# Substitutions in a minibinder against an Actinomycetes ester cyclase

Target, an ester cyclase from Actinomycetes: MAERKALCLEMVAAWNRWDLDGIIRHWSPDIVHYSEDNEVGSADMIKLMEGGLKAFPDLRLDVKSIMAEEDRVILRITVTATHQGEFMGVEPTGKPVSWHLVEELRFAEGKVVEHWDVINMRPLLVRLGKLPDVPKVDLEGARA

Starting minibinder: RRRRRRRLAGARRIRSPRDAEELVEDGFTASEIFDILIAQGASARQLMYYNPIVRELLERRAQ

Modelled complex:
């Protein structure tokens, strides 16, 4: 478990150096990727990763929590970046952006054999003008 | 022509790259295409998947 957590943190560090090969080398040739309910092919996943770096070349992953049990590791991550490339028909704004994701990785024989994620892109979409900004619910008055 | 395109936008759905290509041929902008994807509930990965596709389609049409 501690060894698998260290590998995941190493892959995050590779992301933060923009070293995609430092991530992919930990993948089994037979890795299966999922995002929510959809399978994503490895070639498509690599293209998604490369595309993200083009629009957000200063992208940083901040690991908020990491948990492991048996052969699985789960990471809760906040992404921060600057909007420096065209994305979804929006020309670069130069503004800071952020979003959140959860990743789950399953290991076999020291390699990642399964990757699942969910991405909460709403804060990015609001910043890009693709969704309306809505007030947050204030729960401070409910109880201390 | 443009009025016809606008009337059809609310009924349009994107289930494949072919659907995005039809919207580009009908004169929709990238921003309008992504508004349709968001309104139909596209996931974050689906939005990211379509981003280079829509850009390429628009670049080809501009040629």

All structures and binding changes described here are computational predictions, not experimental observations.

## The target's Glu86–Gly89 loop and Lys130

Should I expect p.Ile38Leu with p.Arg55Ser to boost binding?

Result: No, expect little change, so the starting design remains the incumbent. On binder helix 3, Leu38 rests against target Met88 and Lys130, as isoleucine does. On helix 4, Ser55 gives up arginine's salt bridge and backbone hydrogen bond to target Glu86, suggesting that these are dispensable.

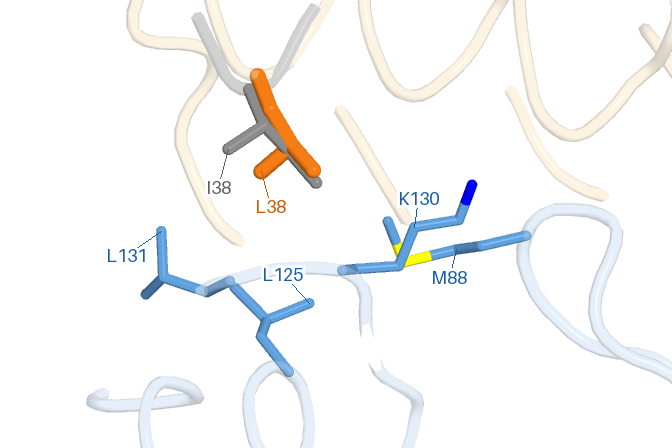
The p.Ile38Leu site, with the old side chain gray, the new one orange, and target Met88, Leu125, Lys130 and Leu131 blue. Throughout, dashed lines are the polar contacts of just the one model drawn; the text follows the consensus of the predictions, so the two can differ.

Does p.Ala30Lys with p.Pro52Met improve predicted recognition of the target?

Result: Yes, modelled recognition improves, and both substitutions enter the incumbent. Ala30 only grazes target Met88 and Gly89, whereas Lys30 lies against both and forms a salt bridge with Glu86. Met52 reaches target Lys47, where proline has no lasting contact. Charge pairing may help, as may removing a proline from helix 4, but their shares cannot be separated.

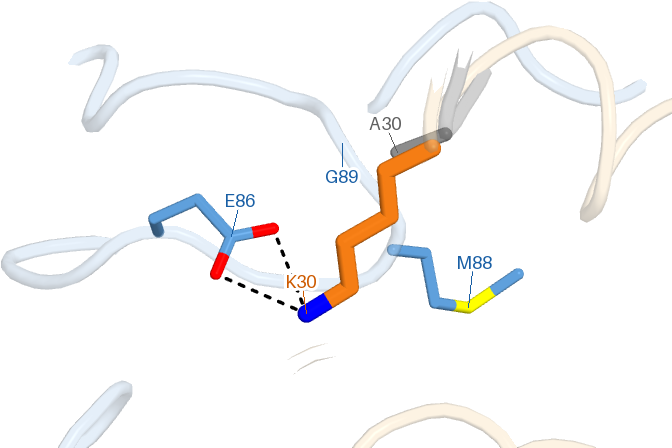
The p.Ala30Lys site beside target Glu86, Met88 and Gly89.

Can I order p.Asp35Glu with p.Met48Phe without expecting to lose binding?

Result: No, predicted binding drops. Glu35 keeps aspartate's charge but loses its salt bridge to target Lys130, so length may matter. Phe48 still meets target Met121 but trades Ile119 for Phe87. Either substitution could be responsible.

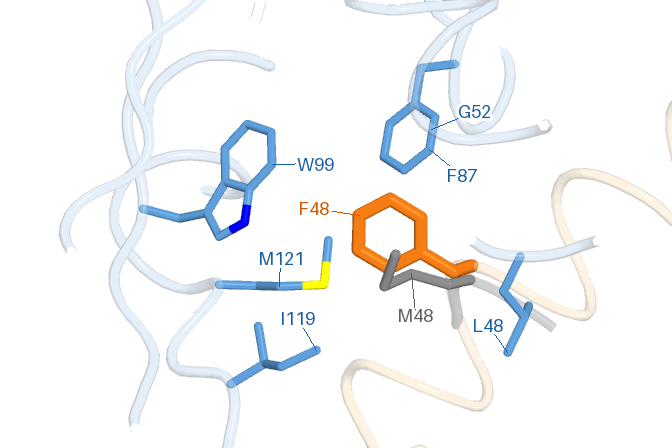
The p.Met48Phe site among target Phe87, Trp99, Ile119 and Met121.

Should I expect tighter binding from p.Ile38Phe with p.Leu47Ile?

Result: No, expect a steep decline. In the incumbent, Ile38 contacts target Met88, Lys130 and Leu131, and Leu47 contacts target Met88 and Leu125. The variant cannot be placed reliably, so crowding of this largely nonpolar patch is only a guess.

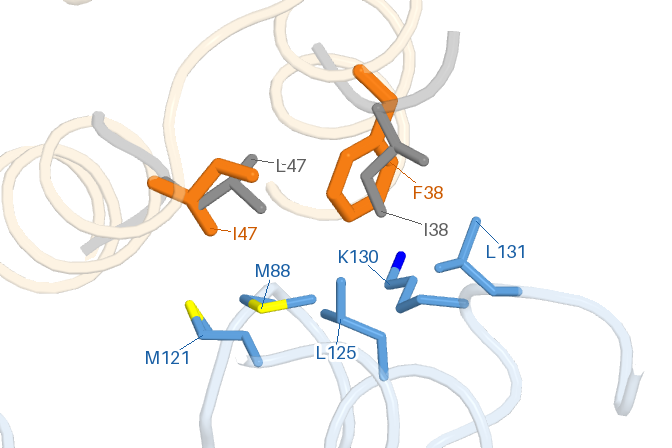
The p.Ile38Phe and p.Leu47Ile sites with target Met88, Leu125, Lys130 and Leu131.

Does p.Phe34Thr with p.Leu47Ile confer better modelled recognition?

Result: No, predicted recognition worsens. Thr34 keeps phenylalanine's contact with target Met88, hydrogen-bonds to its backbone and reaches Lys130. However, Ile47 loses target Leu125, binder Lys30 and Ile38 lose target Met88, and binder Asn51 loses target Phe87. The thinner packing may outweigh the new bond.

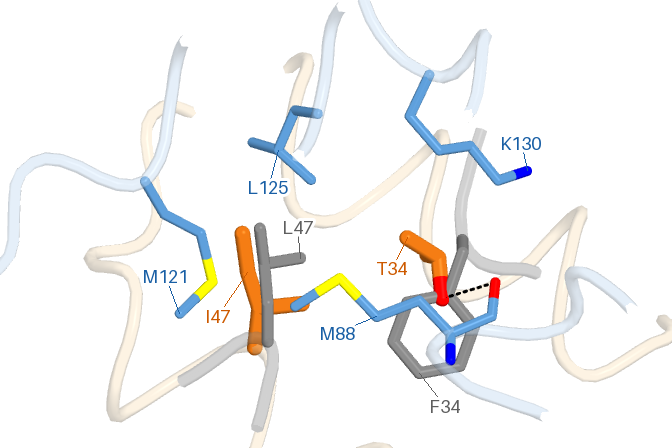
The p.Phe34Thr and p.Leu47Ile sites with target Met88, Leu125 and Lys130.

Can I order p.Ile38Tyr with p.Met48Phe and expect to keep binding?

Result: No, computed binding falls sharply. No dependable pose shows what becomes of Ile38's contacts around target Lys130, or Met48's with target Ile119 and Met121. Both variants with a ring at binder position 38 fare very badly, hinting at limited room, although neither isolates that change.

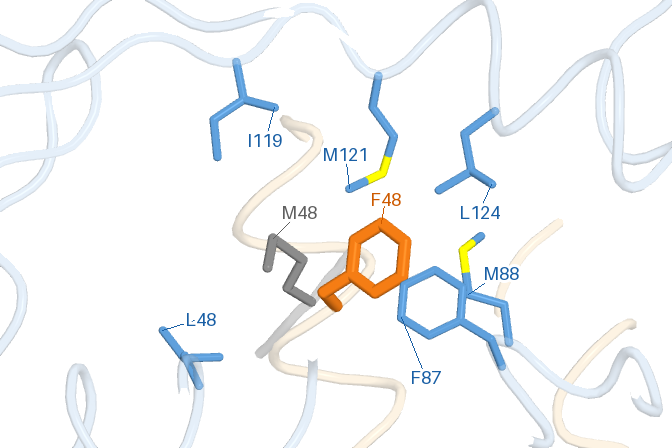
The p.Met48Phe site, overlaid on the incumbent's pose, near target Phe87, Ile119 and Met121.

## Binder helix 4 and the surface facing it

Should I expect p.Ala44Ser with p.Arg45Leu to strengthen binding?

Result: No, expect about the same, and the incumbent stays. Ser44 retains alanine's contacts with target Ile119 and Met121 and adds a hydrogen bond to the Ile119 backbone. Leu45 forfeits arginine's salt bridge to target Asp117, keeps Ser35, and exchanges target Met45 and Ile119 for Asn38 and Val40. The effects may be small or may cancel.

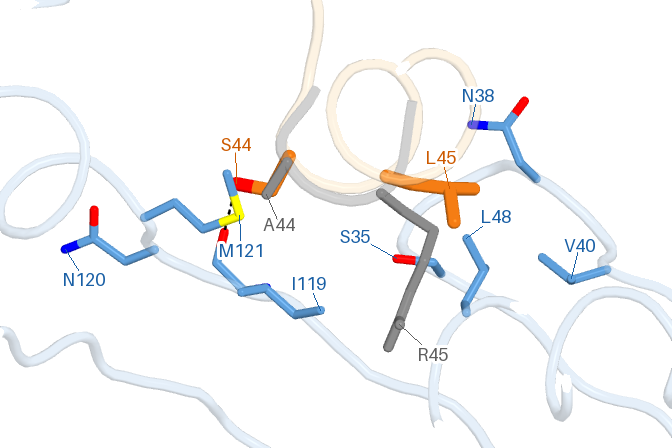
The p.Ala44Ser and p.Arg45Leu sites with target Ser35, Asn38, Val40, Ile119 and Met121.

Does p.Asn51Phe with p.Arg55Glu improve computed recognition?

Result: No, predicted recognition worsens greatly. Phe51 still touches target Phe87 but cannot make asparagine's hydrogen bond to the Met88 backbone. Glu55 puts a negative charge near target Glu86, replacing a salt bridge. The missing bond and the repulsion are both plausible costs.

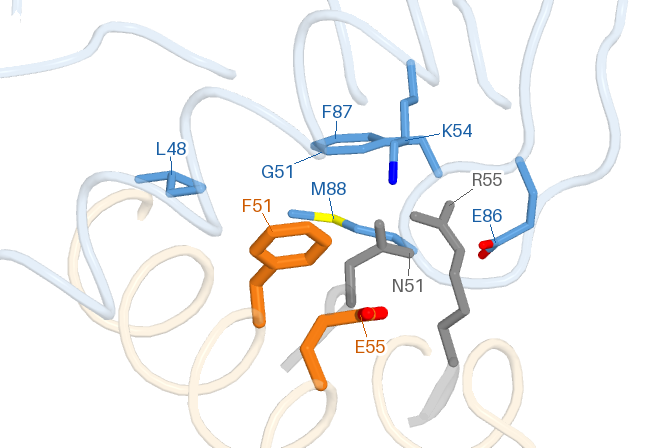
The p.Asn51Phe and p.Arg55Glu sites with target Lys54, Glu86, Phe87 and Met88.

Can I order p.Tyr49Glu with p.Asn51Val without risking predicted binding?

Result: No, a large loss is predicted. In the incumbent, Tyr49 merely brushes target Leu48, while Asn51 bonds to the target's Met88 backbone. Valine's side chain cannot do that, making it the likelier culprit, but the variant has no trustworthy pose to check.

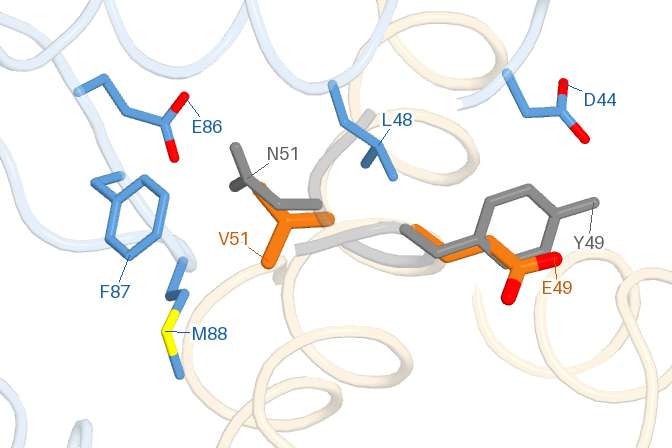
The p.Tyr49Glu and p.Asn51Val sites, overlaid on the incumbent's pose, with target Asp44, Leu48, Phe87 and Met88.

Should I expect a boost from p.Lys30Ile with p.Asn51Met?

Result: No, expect much weaker binding. The variant's placement is uncertain, but neither nonpolar side chain could reproduce Lys30's salt bridge to target Glu86 or Asn51's hydrogen bond to target Met88. This loop appears to need polar partners as well as packing.

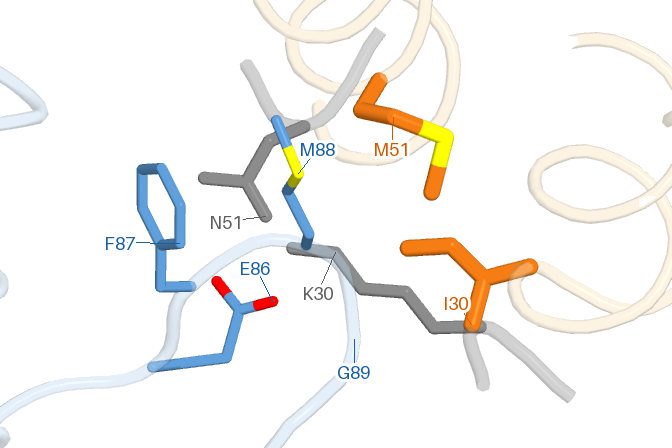
The p.Lys30Ile and p.Asn51Met sites with target Glu86, Phe87, Met88 and Gly89.

Does p.Met52Phe with p.Arg55Thr confer better predicted recognition?

Result: No, modelled recognition is essentially unaffected, and neither substitution is kept. Phe52 leans on target Lys47 as methionine does. Thr55 scarcely reaches target Glu86, again suggesting that arginine's salt bridge adds little, perhaps because arginine also sits near the target's positive Lys54.

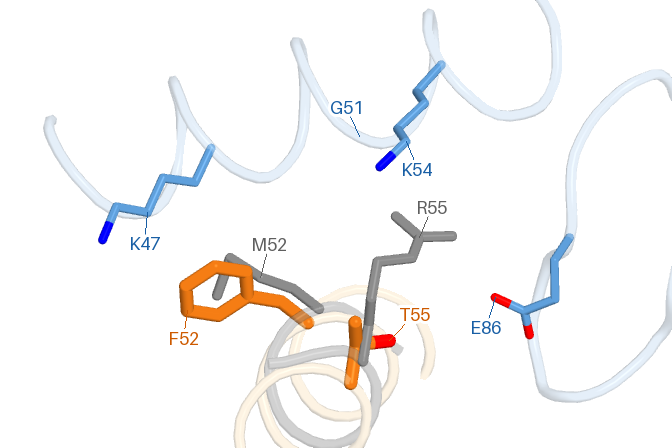
The p.Met52Phe and p.Arg55Thr sites with target Lys47, Lys54 and Glu86.

## Binder helix 3 and the interface rim

Can I order p.Phe34Trp with p.Tyr49His without expecting weaker binding?

Result: No, predicted binding drops steeply. The binder adopts a different pose, with Trp34 against target Trp27, Ser28 and Pro29 instead of Met88, and hydrogen-bonded to the Trp27 backbone. His49 has no stable contact. Tryptophan may be too bulky for the original site, and new contacts elsewhere need not signal progress.

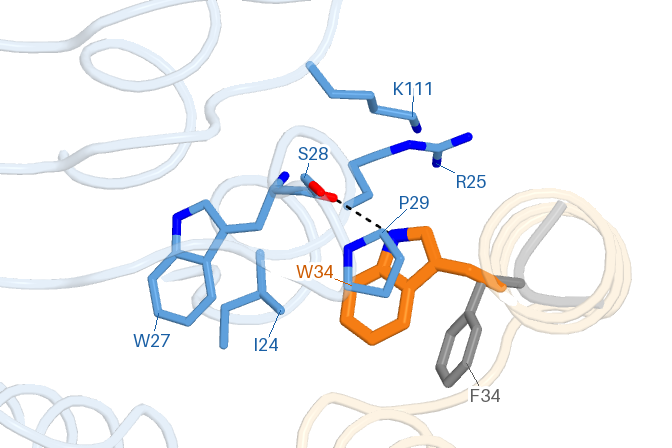
The p.Phe34Trp site, with the incumbent overlaid on the new pose, beside target Trp27, Ser28 and Pro29.

Should I expect p.Lys30His with p.Arg55Asn to boost binding?

Result: No, expect a large decline. His30 stays against target Met88 and Gly89 but offers Glu86 a hydrogen bond in place of a salt bridge, and Asn55 hardly reaches that glutamate. A new bridge from binder Glu56 to target Lys47 does not compensate. Since other variants tolerate losing Arg55, the likelier cost is losing Lys30, or both positive charges together.

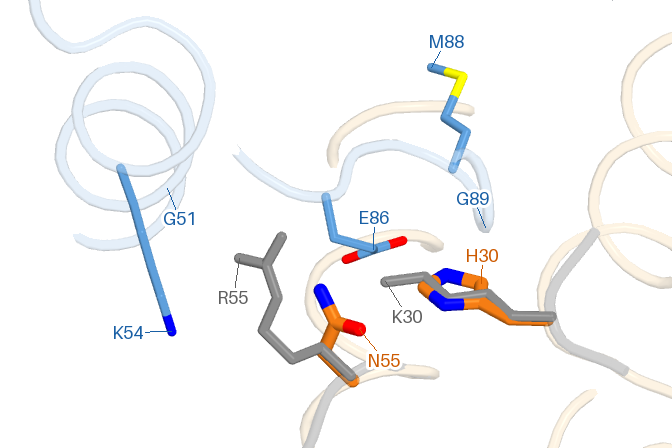
The p.Lys30His and p.Arg55Asn sites with target Glu86, Met88 and Gly89.

Does p.Ser31Tyr with p.Phe34Leu improve modelled recognition?

Result: No, predicted recognition is far worse. The incumbent's Ser31 fits against target Gly89 and hydrogen-bonds to Lys130, while its Phe34 covers target Met88. Tyrosine may not fit serine's niche, but no reliable pose emerges, and leucine may share the blame.

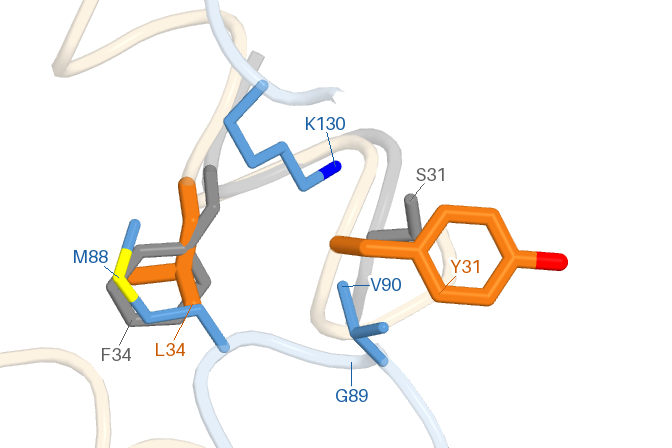
The p.Ser31Tyr and p.Phe34Leu sites, overlaid on the incumbent's pose, with target Met88, Gly89 and Lys130.

Can I order p.Tyr49Arg with p.Met52Glu and expect to retain binding?

Result: Yes, predicted binding holds steady, though the incumbent stays. Arg49, like tyrosine, only skims target Leu48. Glu52 loses methionine's packing against target Lys47, which gains a salt bridge with binder Glu56. Both substituted positions seem permissive.

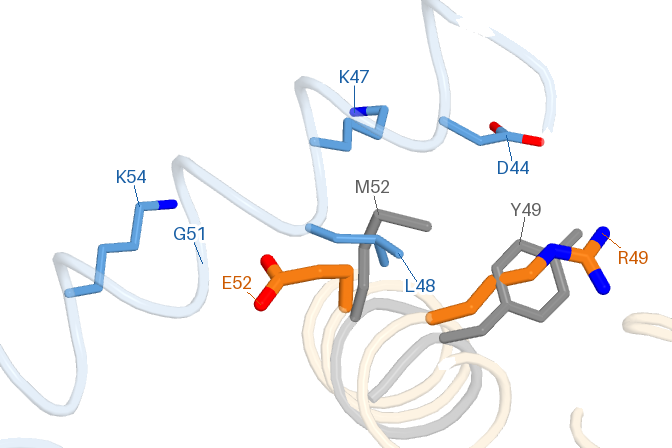
The p.Tyr49Arg and p.Met52Glu sites with target Lys47, Leu48 and Gly51.

## Around target Met121 and Met88

Should I expect stronger binding from p.Met48Tyr with p.Tyr49Phe?

Result: No, expect a decline. Tyr48 keeps methionine's contacts with target Ile119 and Met121 and adds Phe87, while Phe49 remains at the fringe of target Leu48. These contacts do not explain the loss, although every variant with an aromatic residue at binder position 48 fares worse.

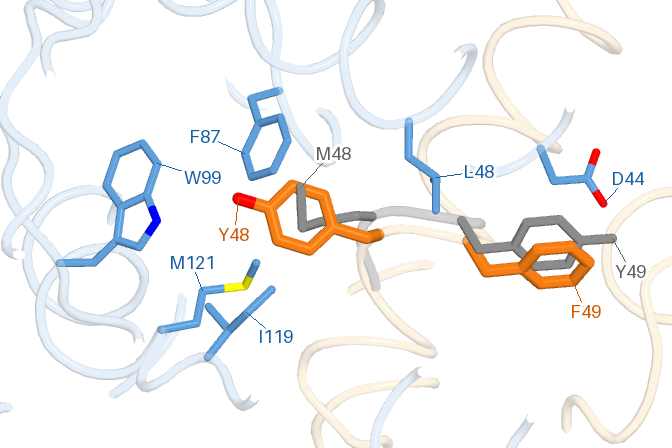
The p.Met48Tyr and p.Tyr49Phe sites with target Leu48, Phe87, Ile119 and Met121.

Does p.Phe34Ile with p.Gln46Glu confer better computed recognition?

Result: Yes, predicted recognition improves, and both substitutions join the incumbent. Ile34 meets target Lys130 as well as Met88, and Glu46 grazes target Asn38, where glutamine has no steady partner. Meanwhile, binder Ile38 loses target Met88 and Leu131, and binder Leu47 loses target Leu125. A compact hydrophobic residue may suit position 34, but the glutamate could also contribute.

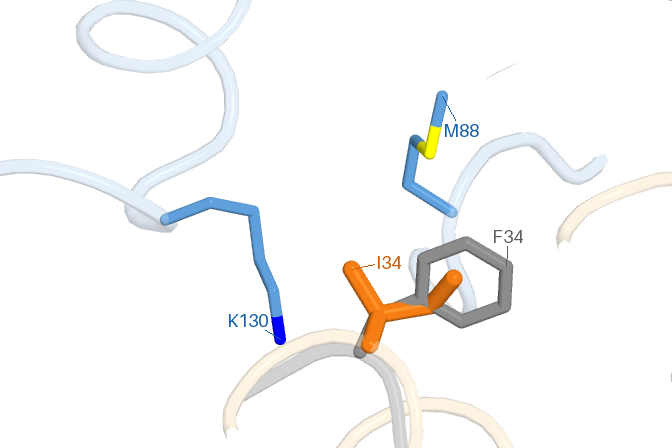
The p.Phe34Ile site beside target Met88 and Lys130.

Can I order p.Arg5Val with p.Ala44Ser without a predicted loss?

Result: Yes, modelled binding stays about level, and neither is carried forward. Position 5, on binder helix 1, makes no lasting target contact either way. Ser44 keeps alanine's packing and hydrogen-bonds to the backbones of target Ile119 and Met121. Those bonds may only repay the cost of stripping water from the hydroxyl.

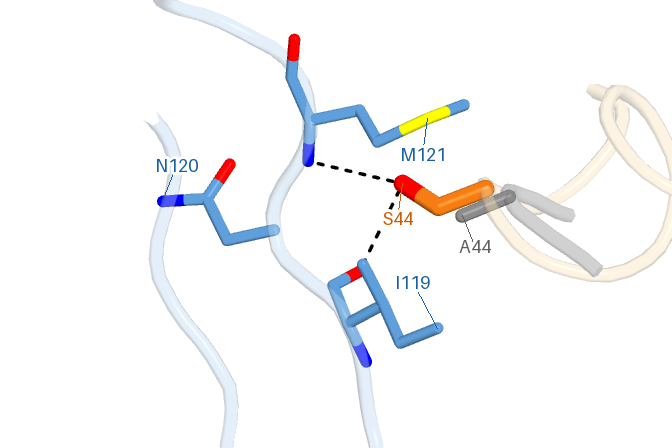
The p.Ala44Ser site beside target Ile119, Asn120 and Met121.

Should I expect p.Asn51Asp with p.Arg55Ser to boost binding?

Result: No, expect no real change, leaving the incumbent in place. Ser55 drops the salt bridge to target Glu86. Asp51 brings a like charge near that glutamate and loses target Phe87, yet preserves the hydrogen bond to the Met88 backbone. Set against the phenylalanine, valine and methionine variants, this suggests that the bond is what matters most at position 51.

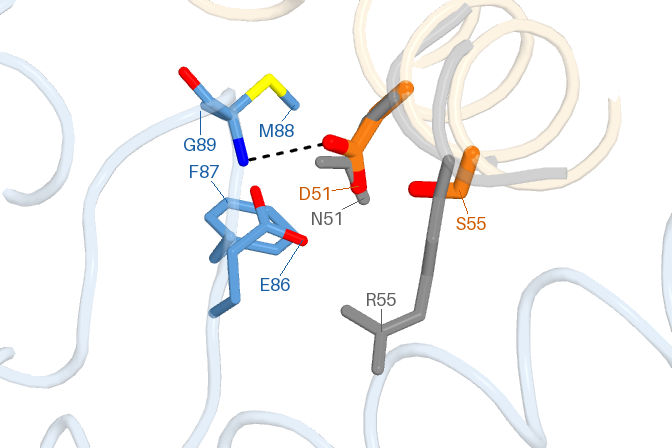
The p.Asn51Asp and p.Arg55Ser sites with target Glu86, Phe87 and Met88.

## The whole interface

The best design carries p.Ala30Lys, p.Phe34Ile, p.Gln46Glu and p.Pro52Met. It is predicted to bind far better than the start, and its interface is modelled with confidence.

Final minibinder: RRRRRRRLAGARRIRSPRDAEELVEDGFTKSEIIDILIAQGASARELMYYNMIVRELLERRAQ

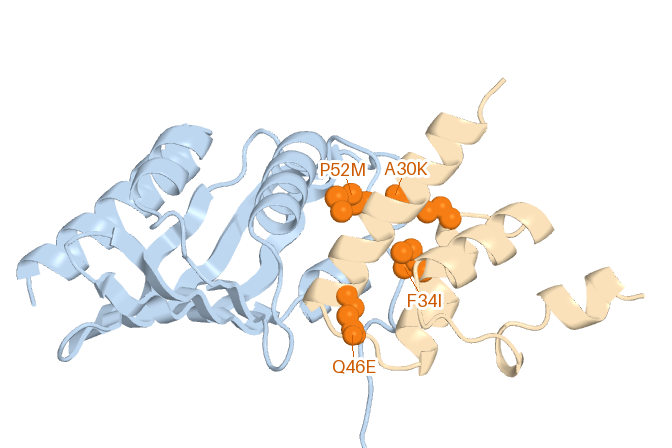
The final complex, with the target pale blue, the binder pale orange, and side chains that differ from the start as orange spheres.

The predictions favor a binder that surrounds target Met88 with aliphatic side chains and well-placed polar groups. On binder helix 3, that means a positive Lys30 for target Glu86, a small Ser31 and a short acidic Asp35 for target Lys130, and nonpolar packing from Ile34 and Ile38.

On helix 4, they favor Leu47 against target Met88, a small residue at 44 and a flexible Met48 against target Met121, and asparagine or aspartate at 51 to bond with the target's Met88 backbone. Binder Arg45, Met52 and Arg55 also make contacts but appear replaceable, as does the peripheral Tyr49.

Because the substitutions come in pairs, the warnings are inferences. The predictions disfavor aromatic residues at binder positions 31, 38 and 48, tryptophan at 34, isoleucine at 47, nonpolar residues at 51, and leaving target Glu86 without a positive partner.